Target, the response regulator YycF from Chryseobacterium taklimakanense (the sequence may be one domain of it): MSIIIVDDNADICGIVEYLLVTEGYKVRACTNPINIFEMVKQQKPKLIITDMMMSGLDGRDLVKKIKGDPKTSDIKIVMMSAIPNAEKMGKETGADDYIAKPFDSGDLLQKVKVFFP
Binder, the nanobody we started from: QVQLQESGGGLVQAGGSLRLSCAASGRVDGISTMAWFRQTPGKEREFVAAISKNGRFTLYADSVKGRLTISRGNAKNTVSLQMNVLKPDDTAVYYCAAAGRYEYDLTIYWGQGTQVTVSS

Both chains are numbered sequentially as shown, so the nanobody numbers follow no antibody scheme. YycF belongs to the two-component signaling family, in which bacteria pass on signals by phosphorylating proteins like this one.

The site is mostly one helical stretch of the target, from D11 to T22, with N9 beside it and a second patch at F103, D104 and S105. It mixes a greasy surface (I12, I15, Y18, L19, V21) with acids at D11, E17 and D104.

The starting nanobody used all three of its variable loops, the CDRs. In CDR1, T33 hydrogen-bonded through its side chain to the backbone of G14 and touched I15 and Y18, while A35 also met Y18. In CDR2, S52, K53 and N54 gathered around D11, F57 lay over N9, D11 and I12, and L59 sat among I15, L19, F103, D104 and S105. In CDR3, A99 touched Y18, R101 formed a salt bridge with E17, L106 met E17 and V21, and I108 met Y18 and T22. The framework, the scaffold between the loops, added F37, F47 and Y60.

Every structure and every change in binding described here was computed by a model; none was measured. The template means the best design so far, and each variant was compared with it.

We began in CDR2 with S52->T, and this variant was a poorer predicted binder, so the template kept serine. S52 had touched D11 and hydrogen-bonded to it through its side chain. T52 still touched D11 and reached I15, but that bond was gone, as were T33's bond to G14 and the backbone bonds from K53 and N54 to D11. The extra methyl group probably crowded a spot that suited a smaller residue.

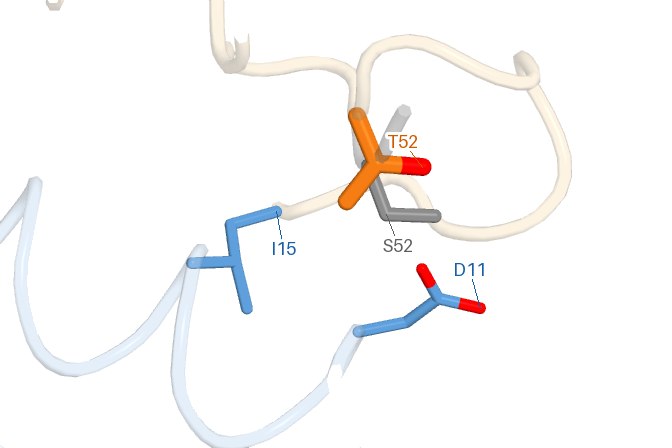
S52->T beside D11 and I15 of the target, with the old side chain in gray, the new one in orange and the target's residues in blue. Throughout, dashed lines are the polar contacts of just the one model drawn; the text counts only contacts that most of the models share.

Next came CDR3, with A99->V. Predicted affinity was far lower, and alanine stayed. In the template, A99 made a small contact with the ring of Y18. For the variant, the model did not settle on a trustworthy placement, so V99's contacts cannot be described. One plausible reading is that valine was too bulky for the space beside Y18.

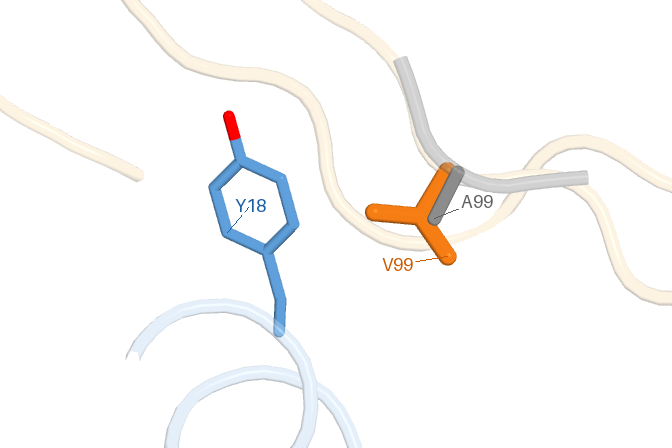
A99->V in CDR3, with Y18 of the target.

Further along CDR3, the swap was L106->H, which was predicted to diminish binding severely; the template was unchanged. L106 had rested against E17 and V21. H106 kept both neighbors and even gained a hydrogen bond to E17, while over in CDR2 the backbone bonds from K53 and N54 to D11 disappeared, along with N54's packing there. A likely reason is that the polar histidine ring was a poor substitute for a greasy side chain next to V21.

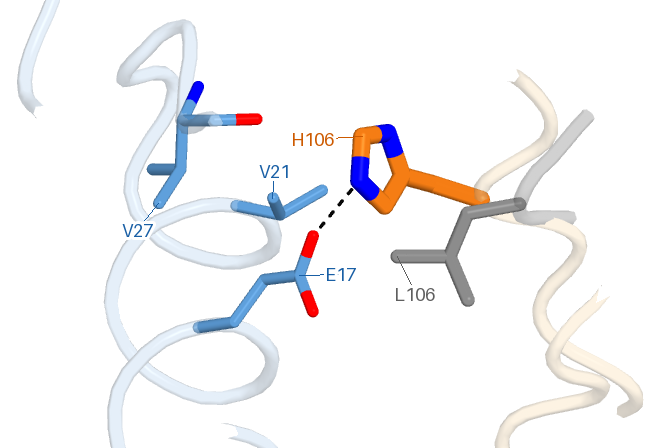
L106->H in CDR3, facing E17 and V21 of the target.

Back in CDR2, we looked at T58->R. This variant's predicted affinity was about the same as the template's, and threonine was retained. T58 had only grazed I15, and R58 did no more than that. A long, positively charged side chain replaced a short neutral one without finding an acid to pair with, which fits the lack of any real change.

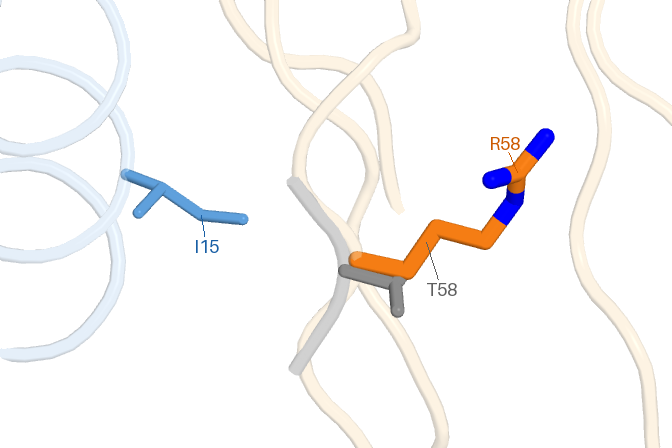
T58->R in CDR2, near I15 of the target.

Then S52 again, this time S52->Y. It was a poorer predicted binder, and the template held on to serine. Y52 spread over A10, D11, G14 and I15, a broader contact than S52 had made, and F57 picked up I15 as well. Against that, S52's side-chain bond to D11 was lost, T33 no longer bonded to G14, A50 came away from I15, and K53's backbone bond to D11 went too. The large ring probably displaced neighbors that had been well placed.

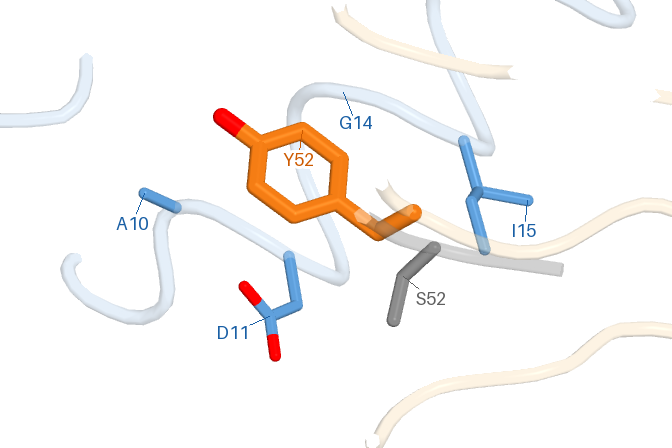
S52->Y in CDR2, over A10, D11, G14 and I15 of the target.

At the far end of CDR2 the swap was L59->N, and predicted affinity fell by a large margin, so leucine stayed. L59 had been surrounded by I15, L19, F103, D104 and S105. N59 bonded through its side chain to the backbone of F103 and S105, but it packed only against S105. S52 gained I15, A50 lost it, and the backbone bonds from K53 and N54 to D11 vanished. The new hydrogen bonds apparently did not repay the loss of greasy contact.

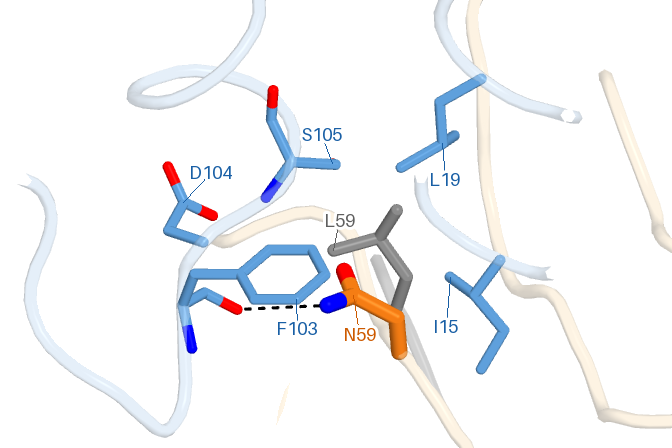
L59->N in CDR2, among I15, L19, F103, D104 and S105 of the target.

We returned to position 99 with A99->G. This variant was a better predicted binder, so G99 was carried forward into the template. A99 had rested on Y18; G99 merely brushed it, and L106 now reached Y18 instead. Taken with the valine result, this suggests that the space beside Y18 favored the smallest residue.

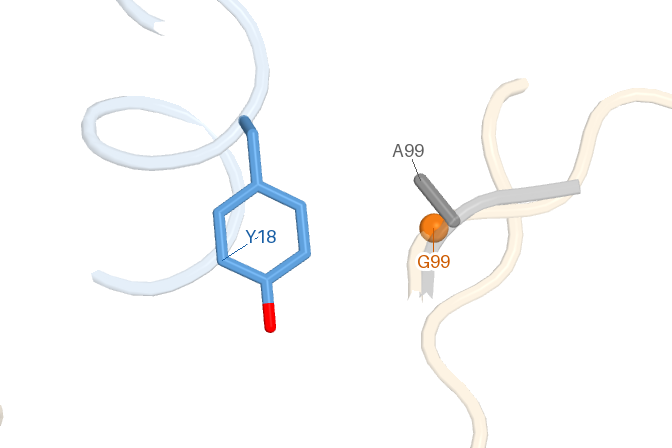
A99->G in CDR3, next to Y18 of the target.

In CDR1, T33->H was predicted to diminish binding, and the template, now with G99, kept its threonine. T33 had bonded to the backbone of G14 and touched I15 and Y18. H33 lay against G14 and I15, without the bond and without Y18. F57 gained I15 but lost N9, and N54 lost both its backbone bond to D11 and its packing there. The bulkier ring was probably a worse fit than compact threonine.

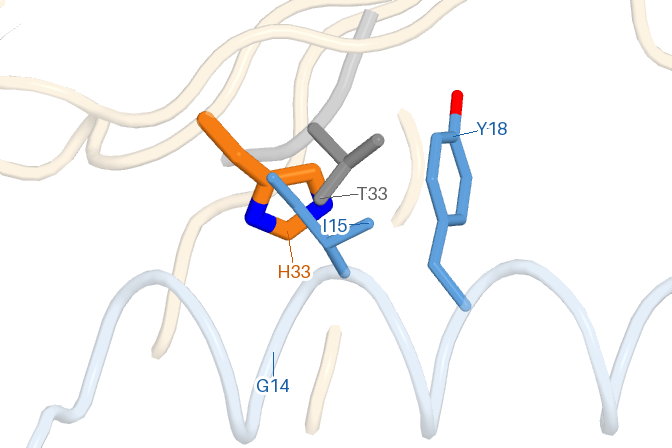
T33->H in CDR1, close to G14, I15 and Y18 of the target.

The next swap, I108->L, sat in CDR3, and here predicted affinity was higher. L108 joined G99 in the template. The listed contacts do not explain the gain: isoleucine and leucine both lay against Y18, V21 and T22. The two side chains are equally greasy and differ only in where they branch, so a slightly better fit is possible, but that is a guess.

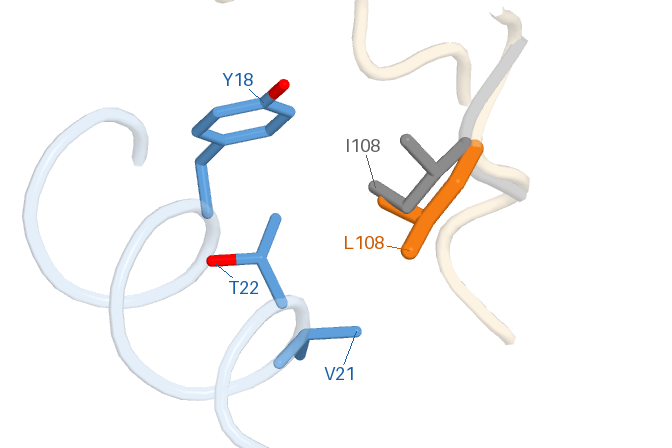
I108->L in CDR3, against Y18, V21 and T22 of the target.

We moved to CDR2 for K53->R, which left predicted affinity about where it was; the template kept lysine. The residue's tie to the target was a hydrogen bond from its own backbone to D11, and R53 preserved it. Elsewhere, framework residue K65 lost its packing against D104. Since the swap kept both the positive charge and the backbone bond, a near-neutral result makes sense.

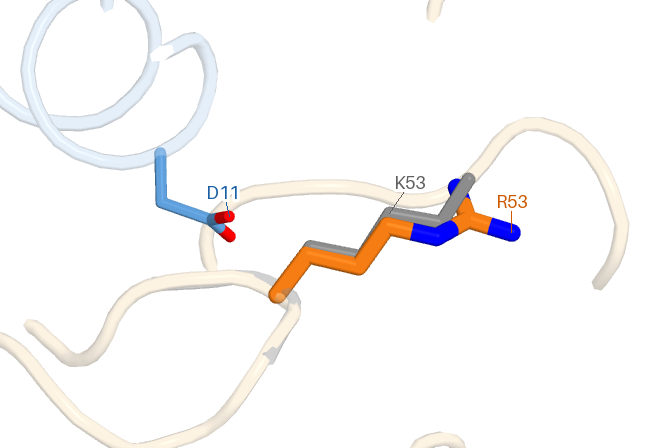
K53->R in CDR2, beside D11 of the target.

One residue along was N54->K, and this variant was predicted to bind about as well as the template, which stayed as it was. N54 had held D11 through both its backbone and its side chain. K54 kept the backbone bond and the packing but not the side-chain bond, while S52 gained a bond to D11 and a contact with I15. Lysine's positive charge near an acid may also have helped offset the loss.

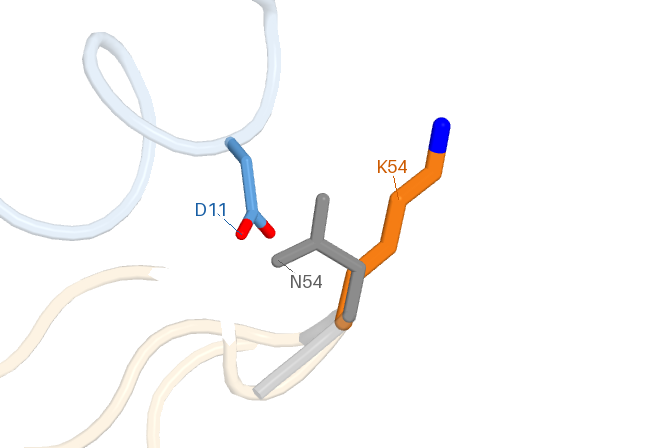
N54->K in CDR2, beside D11 of the target.

Position 106 came up again with L106->G, a far poorer predicted binder, and leucine remained. In the current template L106 touched E17, Y18 and V21; G106 did little more than skim V21. The backbone bonds from K53 and N54 to D11 were lost as well, together with N54's packing on D11. Removing the side chain probably left a greasy part of the helix uncovered.

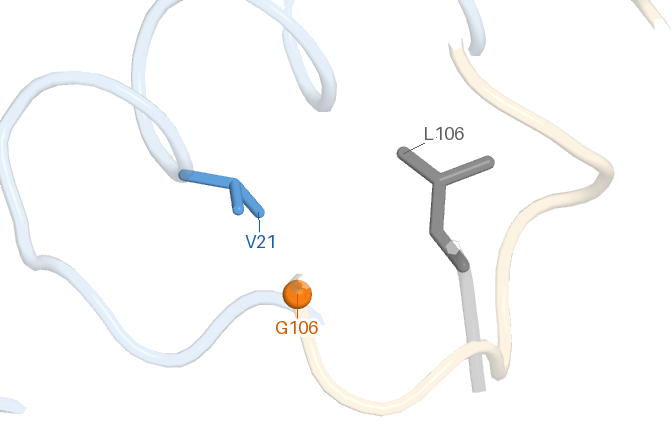
L106->G in CDR3, near V21 of the target, with the old binder laid onto the new pose.

We went back to N54 for N54->S. Predicted affinity was again much the same, and asparagine was kept. S54 retained both hydrogen bonds to D11, one from its backbone and one from its side chain, though it gave up the packing. In the framework, K65 lost its salt bridge and its packing with D104. Serine is shorter than asparagine but still polar, which probably let it do the same job at D11.

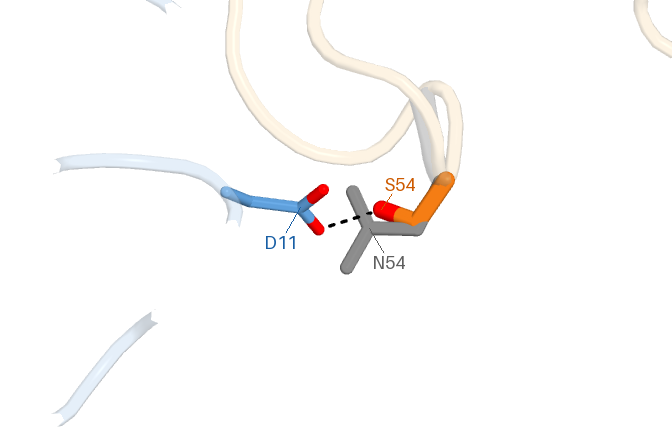
N54->S in CDR2, beside D11 of the target.

In CDR3, R101->K was predicted to make little difference to binding, and arginine stayed in the template. R101 had formed a salt bridge with E17, and K101 formed one too. Either positive side chain evidently could answer that acid.

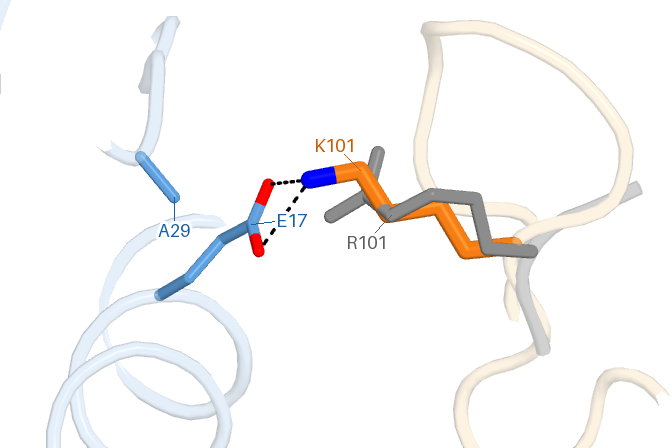
R101->K in CDR3, facing E17 of the target.

Then the leucine brought in at 108 was itself replaced, L108->G, and the variant was a poorer predicted binder; L108 stayed. L108 had covered Y18, V21 and T22, whereas G108 held no lasting contact with the target, and L106 lost its touch on Y18. With no side chain, glycine probably could not shield this greasy patch.

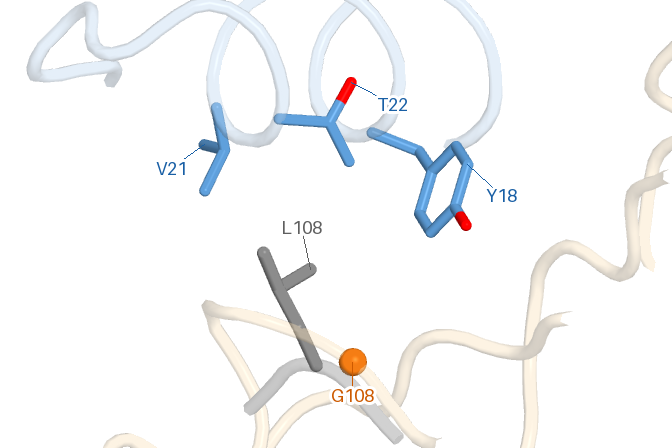
L108->G in CDR3, near Y18, V21 and T22 of the target.

In CDR2 we turned to F57->Q, whose predicted affinity was about the same as the template's, so phenylalanine was kept. F57 had touched N9, D11 and I12; Q57 touched D11, I12 and I15. T33 lost its contact with I15, and the backbone bonds from K53 and N54 to D11 were missing. Those losses might have been expected to cost something, and the contacts do not explain why they did not.

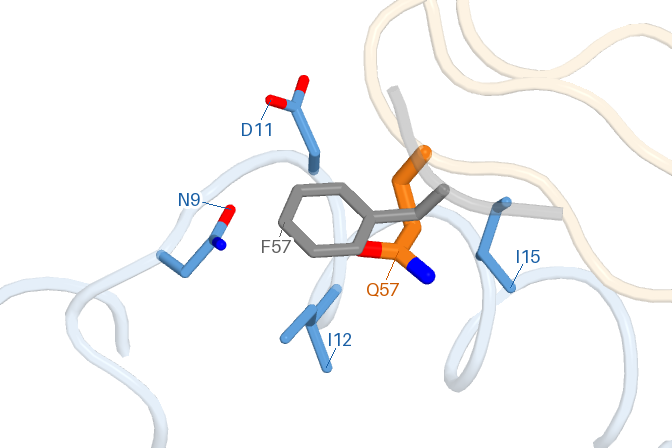
F57->Q in CDR2, with N9, D11, I12 and I15 of the target.

That left the template with two swaps, A99->G and I108->L, as the best design overall. It was a far better predicted binder than the starting nanobody, and its modelled interface was a confident one.

Final design: QVQLQESGGGLVQAGGSLRLSCAASGRVDGISTMAWFRQTPGKEREFVAAISKNGRFTLYADSVKGRLTISRGNAKNTVSLQMNVLKPDDTAVYYCAAGGRYEYDLTLYWGQGTQVTVSS

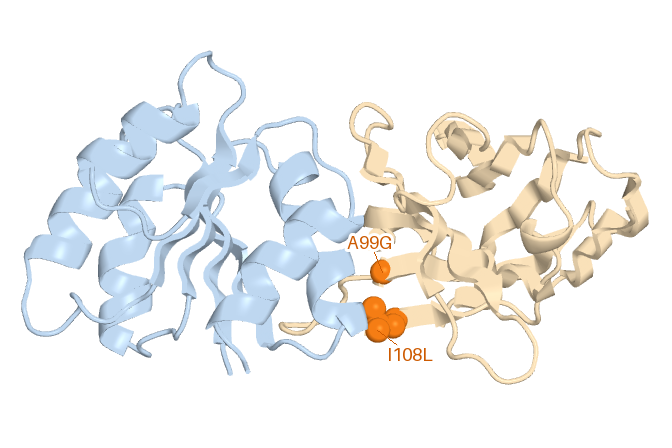
The whole final complex, with the target in pale blue, the binder in pale orange and the side chains that differ from the start, at positions 99 and 108, as orange spheres.

So what did this target want from a binder, as far as the predictions go? Above all, they favored greasy side chains over the helix. L59 and L106 carried the most weight: asparagine at 59, and histidine or glycine at 106, all cost heavily, even where new hydrogen bonds formed. Position 108 also wanted a branched greasy residue, leucine ahead of isoleucine, and glycine was worse than leucine.

Beside Y18, position 99 favored the least bulk: glycine over alanine, with valine far behind. Positions 33 and 52 favored staying compact and polar. Histidine at 33 was worse, as were threonine and tyrosine at 52. The side-chain bond from S52 to D11 was absent from the final pose, so small size may matter there more than that bond.

Around the acids there was more freedom. A positive charge at 101 suited E17, as arginine or lysine. At 53, lysine and arginine were equivalent, and 54 accepted asparagine, lysine or serine, all with the backbone bond to D11 intact. Positions 57 and 58 tolerated the one swap each received.

The things to avoid, then, are bulk at 99, 33 and 52, and polar or missing side chains at 59 and 106. Some positions were never varied, among them F37, F47 and Y60, so their importance is only suggested by their contacts. The same goes for D62, a negative residue close to the target's D104, where like charges would be expected to repel.